# Editing a nanobody against glucosyl-3-phosphoglycerate phosphatase

The surface this nanobody covered on bacterial glucosyl-3-phosphoglycerate phosphatase combined hydrophobic side chains from helices, a loop with exposed backbone, a short stretch of strand and the N-terminus.

Target sequence: MVSLKQKEFYFIRHGQTDHNCGKIEGEHLDIPLNKKGRSQAIAIEPLVTNLPLLLVWSSPLKRAKETADILLHKLSLERVETVEFSECTVAIWEKMREGERAESIESFLQTVTMGLERVLTEKGPSLIIAHGGIYFAICKILGIPTDGIIDNCVPVRFYFDKKEYLWQIGDCT

Starting nanobody: QVQLVESGGALVQPGGSLRLSCAASGFTLSLIVVRWYRQAPGKEREWVAGMNLFLDTISYEDSVKGRFTISRDDARNTVYLQMNSLKPEDTAVYYCNVALLGNYWGQGTQVTVSS

A model of the two together, with the target as the first chain:
């Protein structure tokens, strides 16, 4: 039994890559940000600077680390490289969206839960910089309705609504 | 098609018991959160109990804690709400809810506690 603390945190999907816009294909490639992806991260830097962050958790993949570098270069925040927030395969993504039960989905969700438990146990608020599959996994774990679609570099606030007794998402603007 | 059907609501005297069922079709009750809500006449819907089927966690609203028990039967794709020591203030339509692509609700089942 895992008990997650009901503390708010923030999430950002990394900036665009050439894989995201269809210029290259492949799974699990460690692809860097493209020019648009860098511009996306630069554009939201002022918003991120104003968030009350104490800790940042980043996927170890290049696109997430580069997004973090851009967003946080003027800040003195501790960054934790977090393997539990590495992107899932296309197969896991499709199965999760279809509501399928499989050991691979359960294993992926358990891994993300381990990362999320650490995020919620540590002092916060925290920012997670990761991937679309991680966003969808977090929503499933927390019982938030979603189609799993999240844009690159659009900040999302996760918080617990004590009146409705459920997790919700909101924008940061 | 995603559907939730509540059943088991009835008229019962104070102190009595009922078991509500929330039968799911069009998806498997796994790796999701199931919630029970209730709505009394003229009042806003309120949360009663929840079960996270992935984390195996259960939570209850304070006024029902110790009286209500949420459980599941995987073979029947159903979640239950066992309600004991019922009080007049438990009178409401009871709804189950799941979060998938959106929020899905059943049509509700009426529970009436009256002497």
């Amino acid at each position: 039994m895992v008990s997650l603390k009901q503390k708010e945190f923030y999430f950002i999907r990394h900036g665009q890559t050439d894989h995201n816009c269809g210029k290259i294909e492949g799974e699990h490639l460690d692809i860097p940000l493209n020019k648009k992806g860098r511009s996306q991260a630069i554009a939201i830097e002022p918003l991120v600077t104003n968030l009350p962050l104490l800790l940042v958790w980043s996927s170890p993949l290049k696109r997430a680390k580069e997004t973090a570098d851009i967003l946080l270069h003027k800040l003195s925040l501790e960054r934790v490289e977090t393997v539990e927030f590495s992107e899932c395969t296309v197969a896991i993504w499709e199965k999760m969206r279809e509501g399928e039960r499989a050991e691979s989905i359960e294993s992926f969700l358990q891994t993300v839960t381990m990362g999320l438990e650490r995020v919620l146990t540590e002092k916060g608020p925290s920012l997670i910089i990761a991937h679309g599959g991680i966003y969808f996994a977090i929503c499933k774990i927390l019982g938030i309705p979603t189609d799993g679609i999240i844009d690159n570099c659009v900040p999302v606030r996760f918080y617990f609504d004590k009146k409705e007794y459920l997790w919700q998402i909101g924008d940061c603007t | 098609q995603v559907q939730l059907v509540e059943s088991g609501g009835a008229l019962v005297q104070p102190g009595g018991s009922l078991r509500l069922s929330c039968a799911a079709s069009g998806f498997t009750l796994s790796l999701i959160v199931v919630r029970w809500y209730r709505q009394a006449p003229g009042k806003e819907r309120e949360w009663v109990a929840g079960m996270n089927l992935f984390l195996d966690t259960i939570s209850y609203e304070d006024s029902v804690k110790g009286r209500f028990t949420i459980s599941r039967d995987d073979a029947r794709n159903t979640v239950y709400l066992q309600m004991n020591s019922l009080k007049p203030e438990d009178t409401a339509v009871y709804y189950c809810n799941v979060a998938l692509l959106g929020n899905y609700w059943g049509q509700g089942t009426q529970v009436t506690v009256s002497s």

Residues are numbered sequentially along each chain, not by an antibody scheme. At the start, CDR2 lay against target Leu109, Ile141 and the N-terminus, while CDR3 followed the target loop from Pro145 to Asp147. CDR1 reached target Arg101 and Gly143, and the framework met target Glu164 and Tyr165.

Every structure and outcome here reflects a computed view of the interface, not a laboratory measurement. Each candidate was made from the template, the best design so far, and compared with it.

## L100F

L100F probably left the binder gripping the target about as tightly, according to the prediction. In CDR3, Leu100 formed a backbone-to-backbone hydrogen bond with target Thr146. Phenylalanine kept it and added packing on target Arg97, Glu98 and Gly99, while binder Leu101 reached target Phe136. However, binder Tyr37 lost its hydrogen bond to the backbone of target Glu164, perhaps offsetting the gains. The template was unchanged.

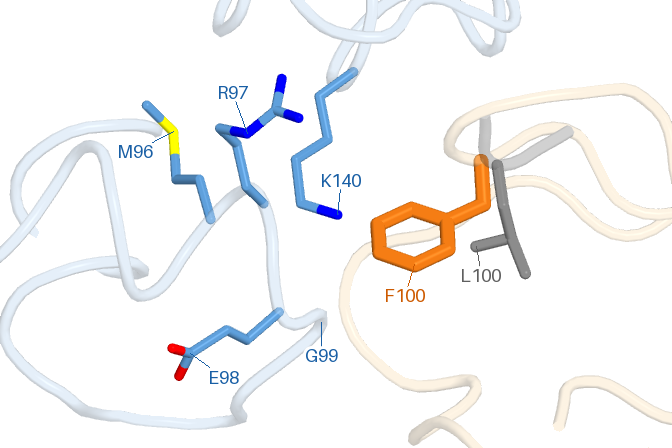
L100F near target Arg97, Glu98 and Gly99, with the old side chain gray, the new one orange and target residues blue. Throughout, dashed lines are the polar contacts of just the one model drawn; only those that persist from model to model count as bonds in the text.

## T57Y

With T57Y, the binder was predicted to hold the target less firmly. Thr57 in CDR2 rested on target Met1. Tyrosine kept that contact and also packed against and hydrogen-bonded to target Ser3, so the contacts did not explain the decline. The edit was dropped.

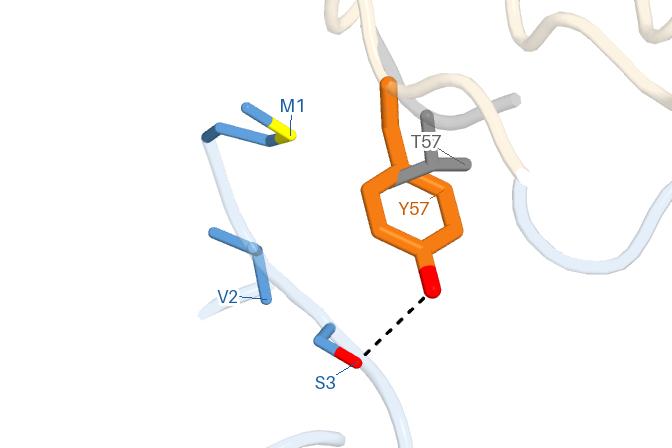
T57Y beside target Met1, Val2 and Ser3.

## F54L

If the binder carried F54L, its complex with the target was expected to form more readily. Phe54 in CDR2 lay against target Leu109, Gln110 and Ile141, and leucine retained the two hydrophobic partners. A smaller, more flexible side chain may have fitted this helical surface better than a rigid ring. This candidate became the template.

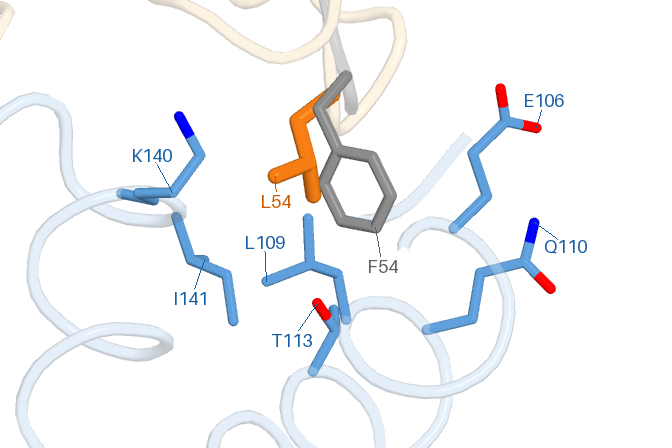
F54L among target Leu109, Gln110 and Ile141.

## L101T

L101T probably tightened binding, as modelled. Both side chains at this CDR3 position packed against target Asp147. A compact, β-branched residue may have sat more comfortably beside that carboxylate than the longer leucine. The edit joined F54L in the template.

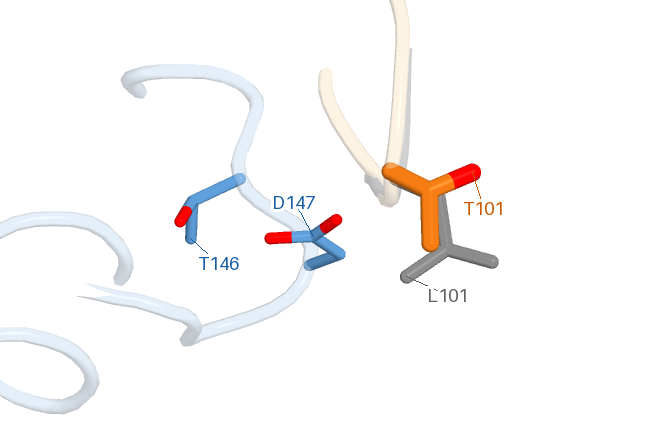
L101T next to target Thr146 and Asp147.

## V33L

With V33L, the binder's computed hold on the target was less firm. Leucine touched target Gly143 just as Val33 had in CDR1, but nearby binder Arg35 lost its packing on target Leu166. Extra bulk against the target backbone may have nudged the surfaces apart. The template kept valine.

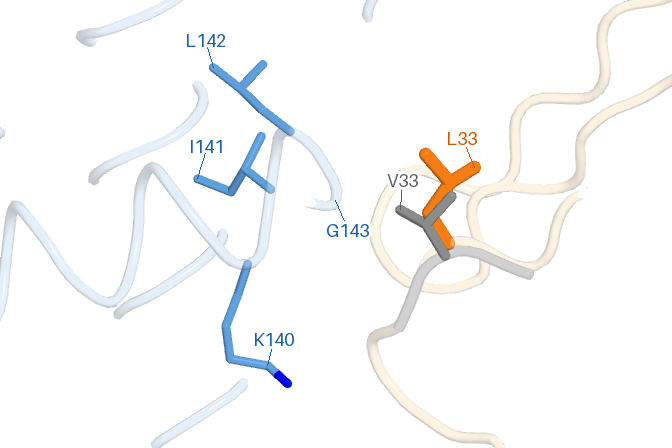
V33L facing target Leu142 and Gly143.

## L54F/T101A

Given L54F/T101A, the complex was predicted to form less readily. Binder Phe54 regained its contact with target Gln110. Binder Ala101 only grazed target Pro145, Thr146 and Asp147, where threonine had packed against the aspartate. Undoing F54L plausibly contributed, but alanine's share could not be separated. Neither edit was kept.

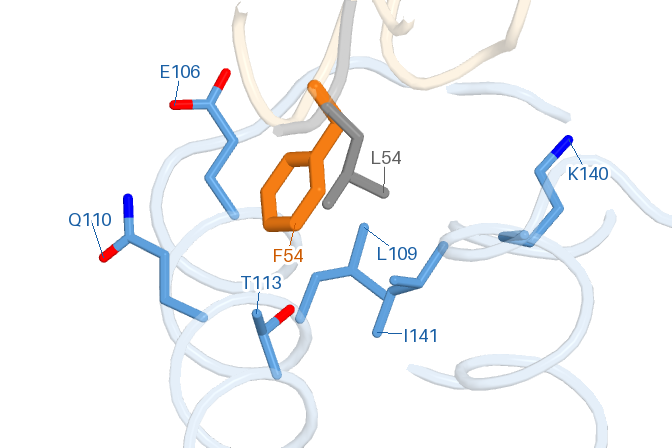
L54F with target Leu109, Gln110 and Ile141.

## L54R/L100N

By the prediction, L54R/L100N probably left the binder attached far less tightly. In the template, Leu54 lay on target Leu109 and Ile141, and Leu100 bonded to the backbone of target Thr146. The candidate could not be placed reliably, so its contacts were unknown. Putting a charge against a hydrophobic patch is generally costly, although asparagine may also have mattered. Both edits were discarded.

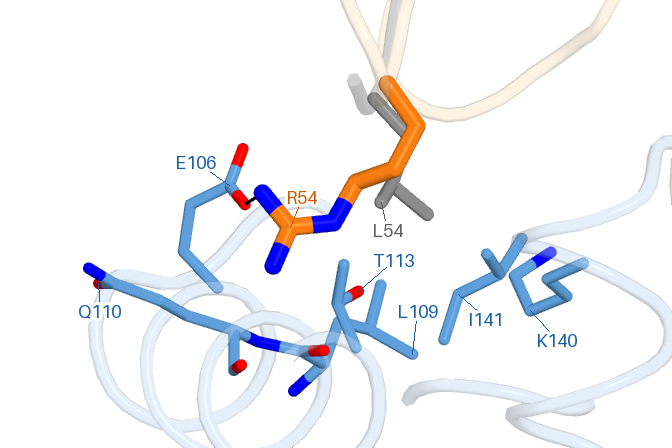
L54R shown with target Leu109, Lys140 and Ile141.

## I32E/G102R

With I32E/G102R, the modelled binder held the target more firmly. Ile32 in CDR1 had no steady partner, whereas glutamate formed a salt bridge with target Lys140. In CDR3, Arg102 merely brushed target Pro145, as glycine had. Binder Leu54 gained a backbone hydrogen bond to target Gln110, while it and binder Leu55 stopped packing on target Ile141.

The new charge pair was one possible cause, but neither edit was tested alone. Both entered the template.

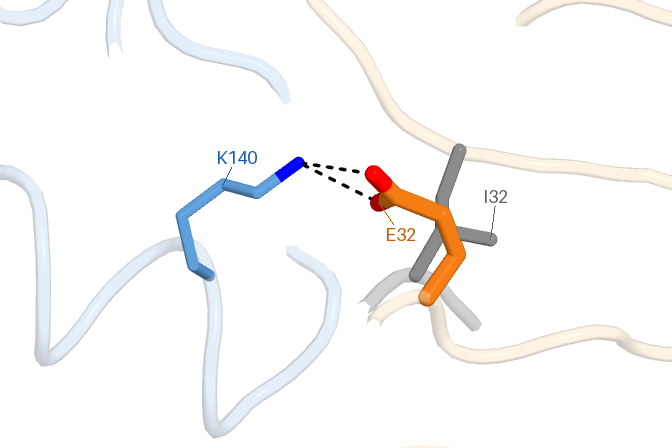
I32E beside target Lys140.

## R35I

If the binder took on R35I, the complex was expected to form far less readily. Arg35 in CDR1 had hydrogen-bonded to the backbone of target Gly143 and leaned on target Leu166. No dependable binding arrangement emerged with isoleucine, whose short, nonpolar side chain can supply neither arginine's reach nor its hydrogen bond. Arg35 therefore looked like an anchor, and it stayed.

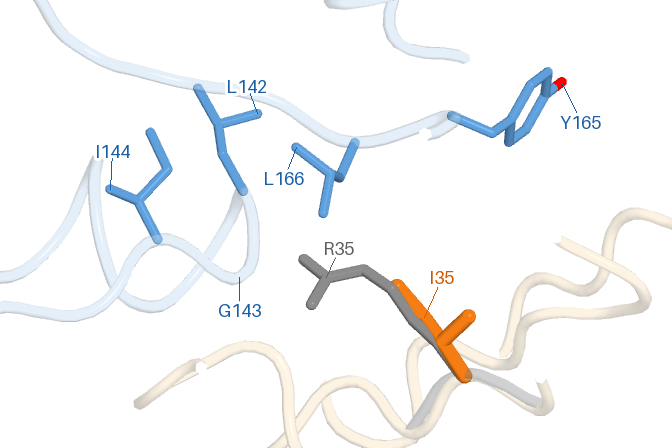
R35I laid onto the earlier design's pose, near target Gly143 and Leu166.

## S59E/L100F

S59E/L100F probably loosened binding, as computed. Ser59 in CDR2 scarcely reached target Tyr165, whereas glutamate packed against it and formed a hydrogen bond. Binder Phe100 kept the backbone bond to target Thr146 and added contact with target Gly99. Binder Leu54, however, lost its bond to target Gln110. The contacts gave no clear cause, and the template stood.

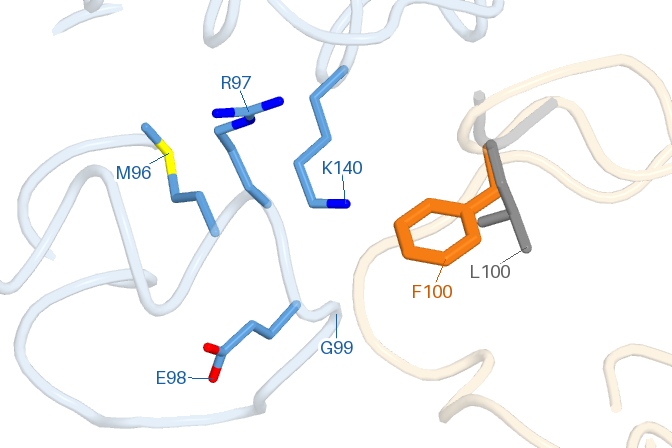
L100F near target Met96 through Gly99 and Lys140.

## V33Y

With V33Y, the predicted grip on the target was less firm. Tyrosine kept valine's contact with target Gly143 and added target Leu142, but binder Arg35 again came away from target Leu166. Two larger residues had now produced the same side effect, suggesting limited room at this CDR1 position. Valine remained.

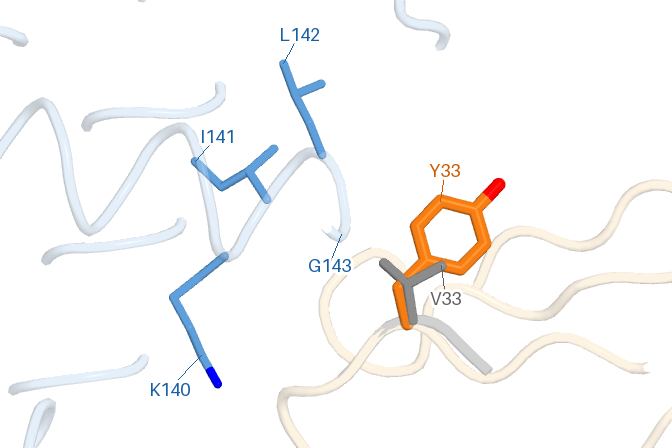
V33Y facing target Leu142 and Gly143.

## L100F/T101A

After L100F/T101A, the complex was expected to form far less readily. Binder Phe100 lay against target Gly99, but the backbone bond to target Thr146 passed from binder position 100 to Ala101. Threonine's packing on target Asp147 vanished, as did the bond from binder Leu54 to target Gln110.

CDR3 appeared to have slipped along the target loop. Since L100F alone had been neutral on an earlier template, alanine or the combination may have been responsible. The candidate was set aside.

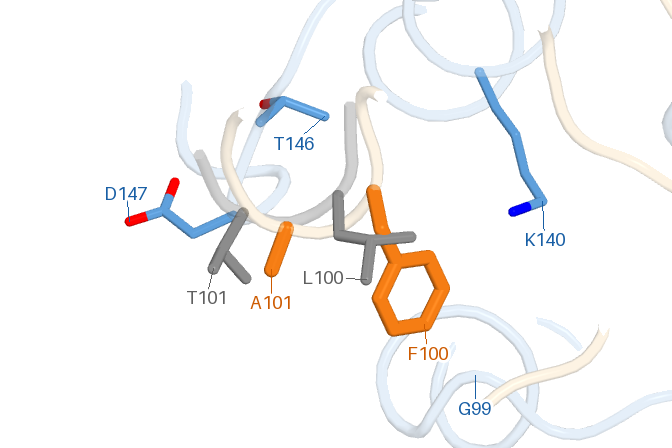
L100F/T101A with target Gly99, Thr146 and Asp147.

## D56N

D56N probably left predicted binding about as tight. Aspartate and asparagine at this CDR2 position both only skimmed target Met1. Binder Leu54 lost its bond to target Gln110 without evident cost, which argued against that bond alone explaining earlier declines. The template kept Asp56.

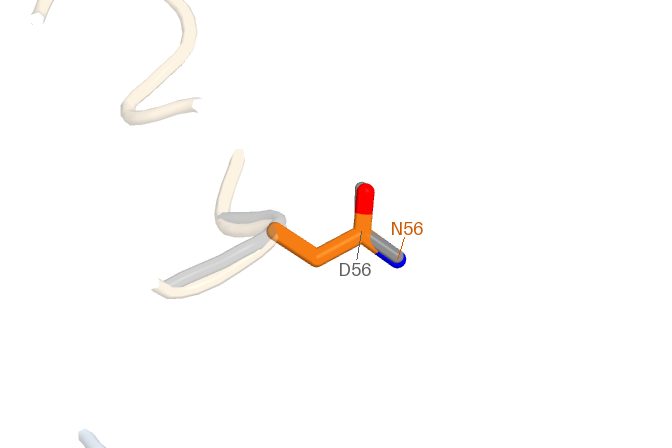
D56N, with no target residue close enough to be drawn.

## R102Y

With R102Y, the binder was computed to hold the target about as firmly. Tyrosine, like arginine, made only glancing contact from CDR3 to target Pro145. A positive charge thus seemed unnecessary here, though replacing the original glycine might still have mattered. Arg102 stayed.

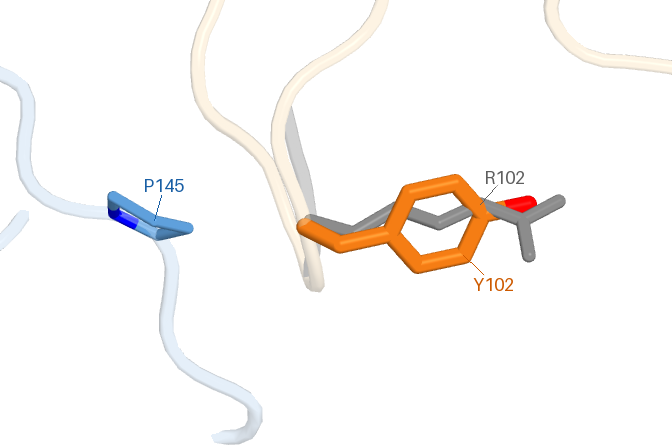
R102Y near target Pro145.

## D56R/L100I

If the binder underwent D56R/L100I, the complex was predicted to form about as readily. Binder Arg56 remained at the fringe of target Met1, and binder Ile100 preserved the backbone bond to target Thr146.

Elsewhere, binder Leu54 gained packing on target Lys140 and Ile141, and binder Leu55 gained a backbone bond with target Val2. Binder Ser30 lost its hydrogen bond and packing with target Arg101, and binder Glu32 lost its salt bridge. Gains in CDR2 may have balanced losses in CDR1. Neither edit was adopted.

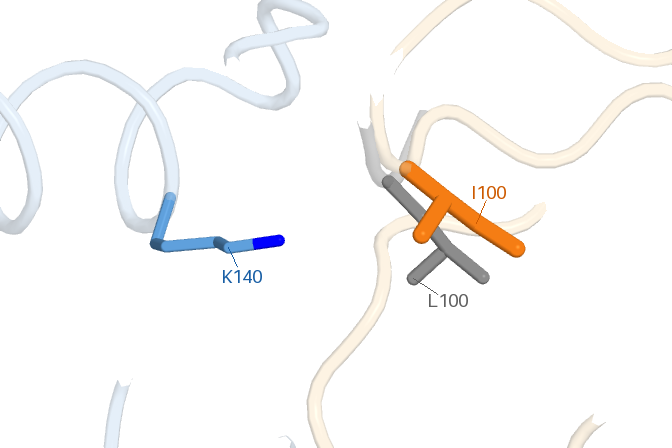
L100I shown with target Lys140.

## T101V

T101V probably left the modelled binder attached about as tightly. Valine packed against target Asp147 as threonine had. The two share a β-branched shape, so shape appeared to count for more than the hydroxyl at this CDR3 position. The template kept threonine.

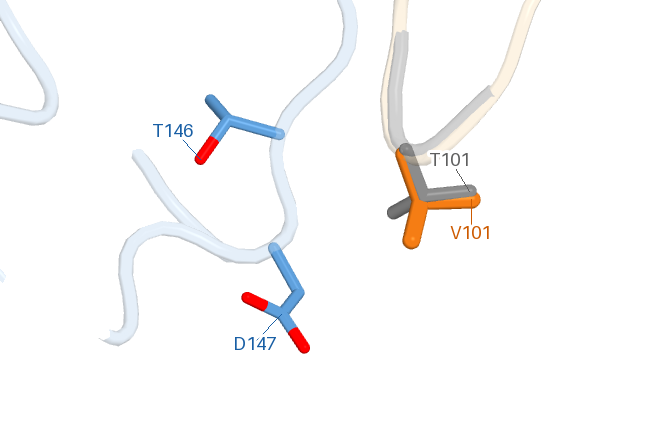
T101V next to target Thr146 and Asp147.

## The final design: I32E/F54L/L101T/G102R

The best design carried I32E/F54L/L101T/G102R. It was predicted to bind far better than the starting nanobody, and its interface was modelled with confidence.

Final sequence: QVQLVESGGALVQPGGSLRLSCAASGFTLSLEVVRWYRQAPGKEREWVAGMNLLLDTISYEDSVKGRFTISRDDARNTVYLQMNSLKPEDTAVYYCNVALTRNYWGQGTQVTVSS

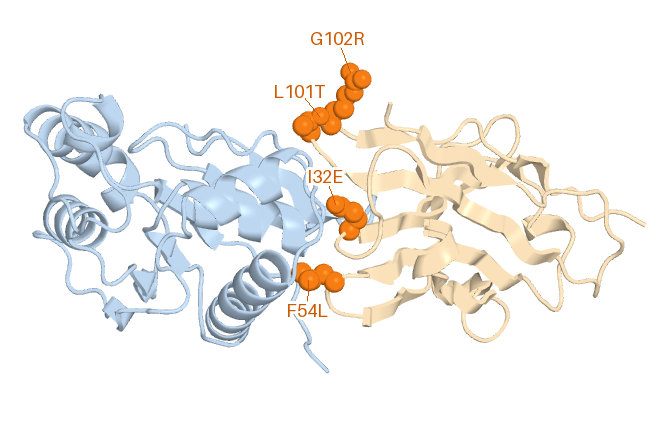
The whole final complex, with the target pale blue, the binder pale orange and side chains that differ from the start as orange spheres.

## What this target wants from a binder

The predictions favored a close fit to the target loop from Gly143 to Asp147. On the binder, that meant arginine at 35 to reach the target backbone, a small valine at 33, and a compact, β-branched threonine or valine at 101. Binder position 100 bonded through its backbone and tolerated isoleucine or phenylalanine in some settings.

Against the target's helices, the predictions preferred leucine to phenylalanine at binder position 54. They also favored Glu32, opposite target Lys140, when it came with Arg102, although its salt bridge could be traded for other contacts. Binder positions 56 and 102 accepted changes of charge. Framework residues Tyr37, Glu44, Arg45 and Trp47 met target Lys163 through Tyr165 but were never edited.

The predictions argued against isoleucine at binder position 35, extra bulk at 33 and tyrosine at 57. Arg54, Glu59, Asn100 and Ala101 also deserve caution in a binder, though each appeared only in paired edits. On this surface, extra contacts alone were a poor guide to tighter predicted binding.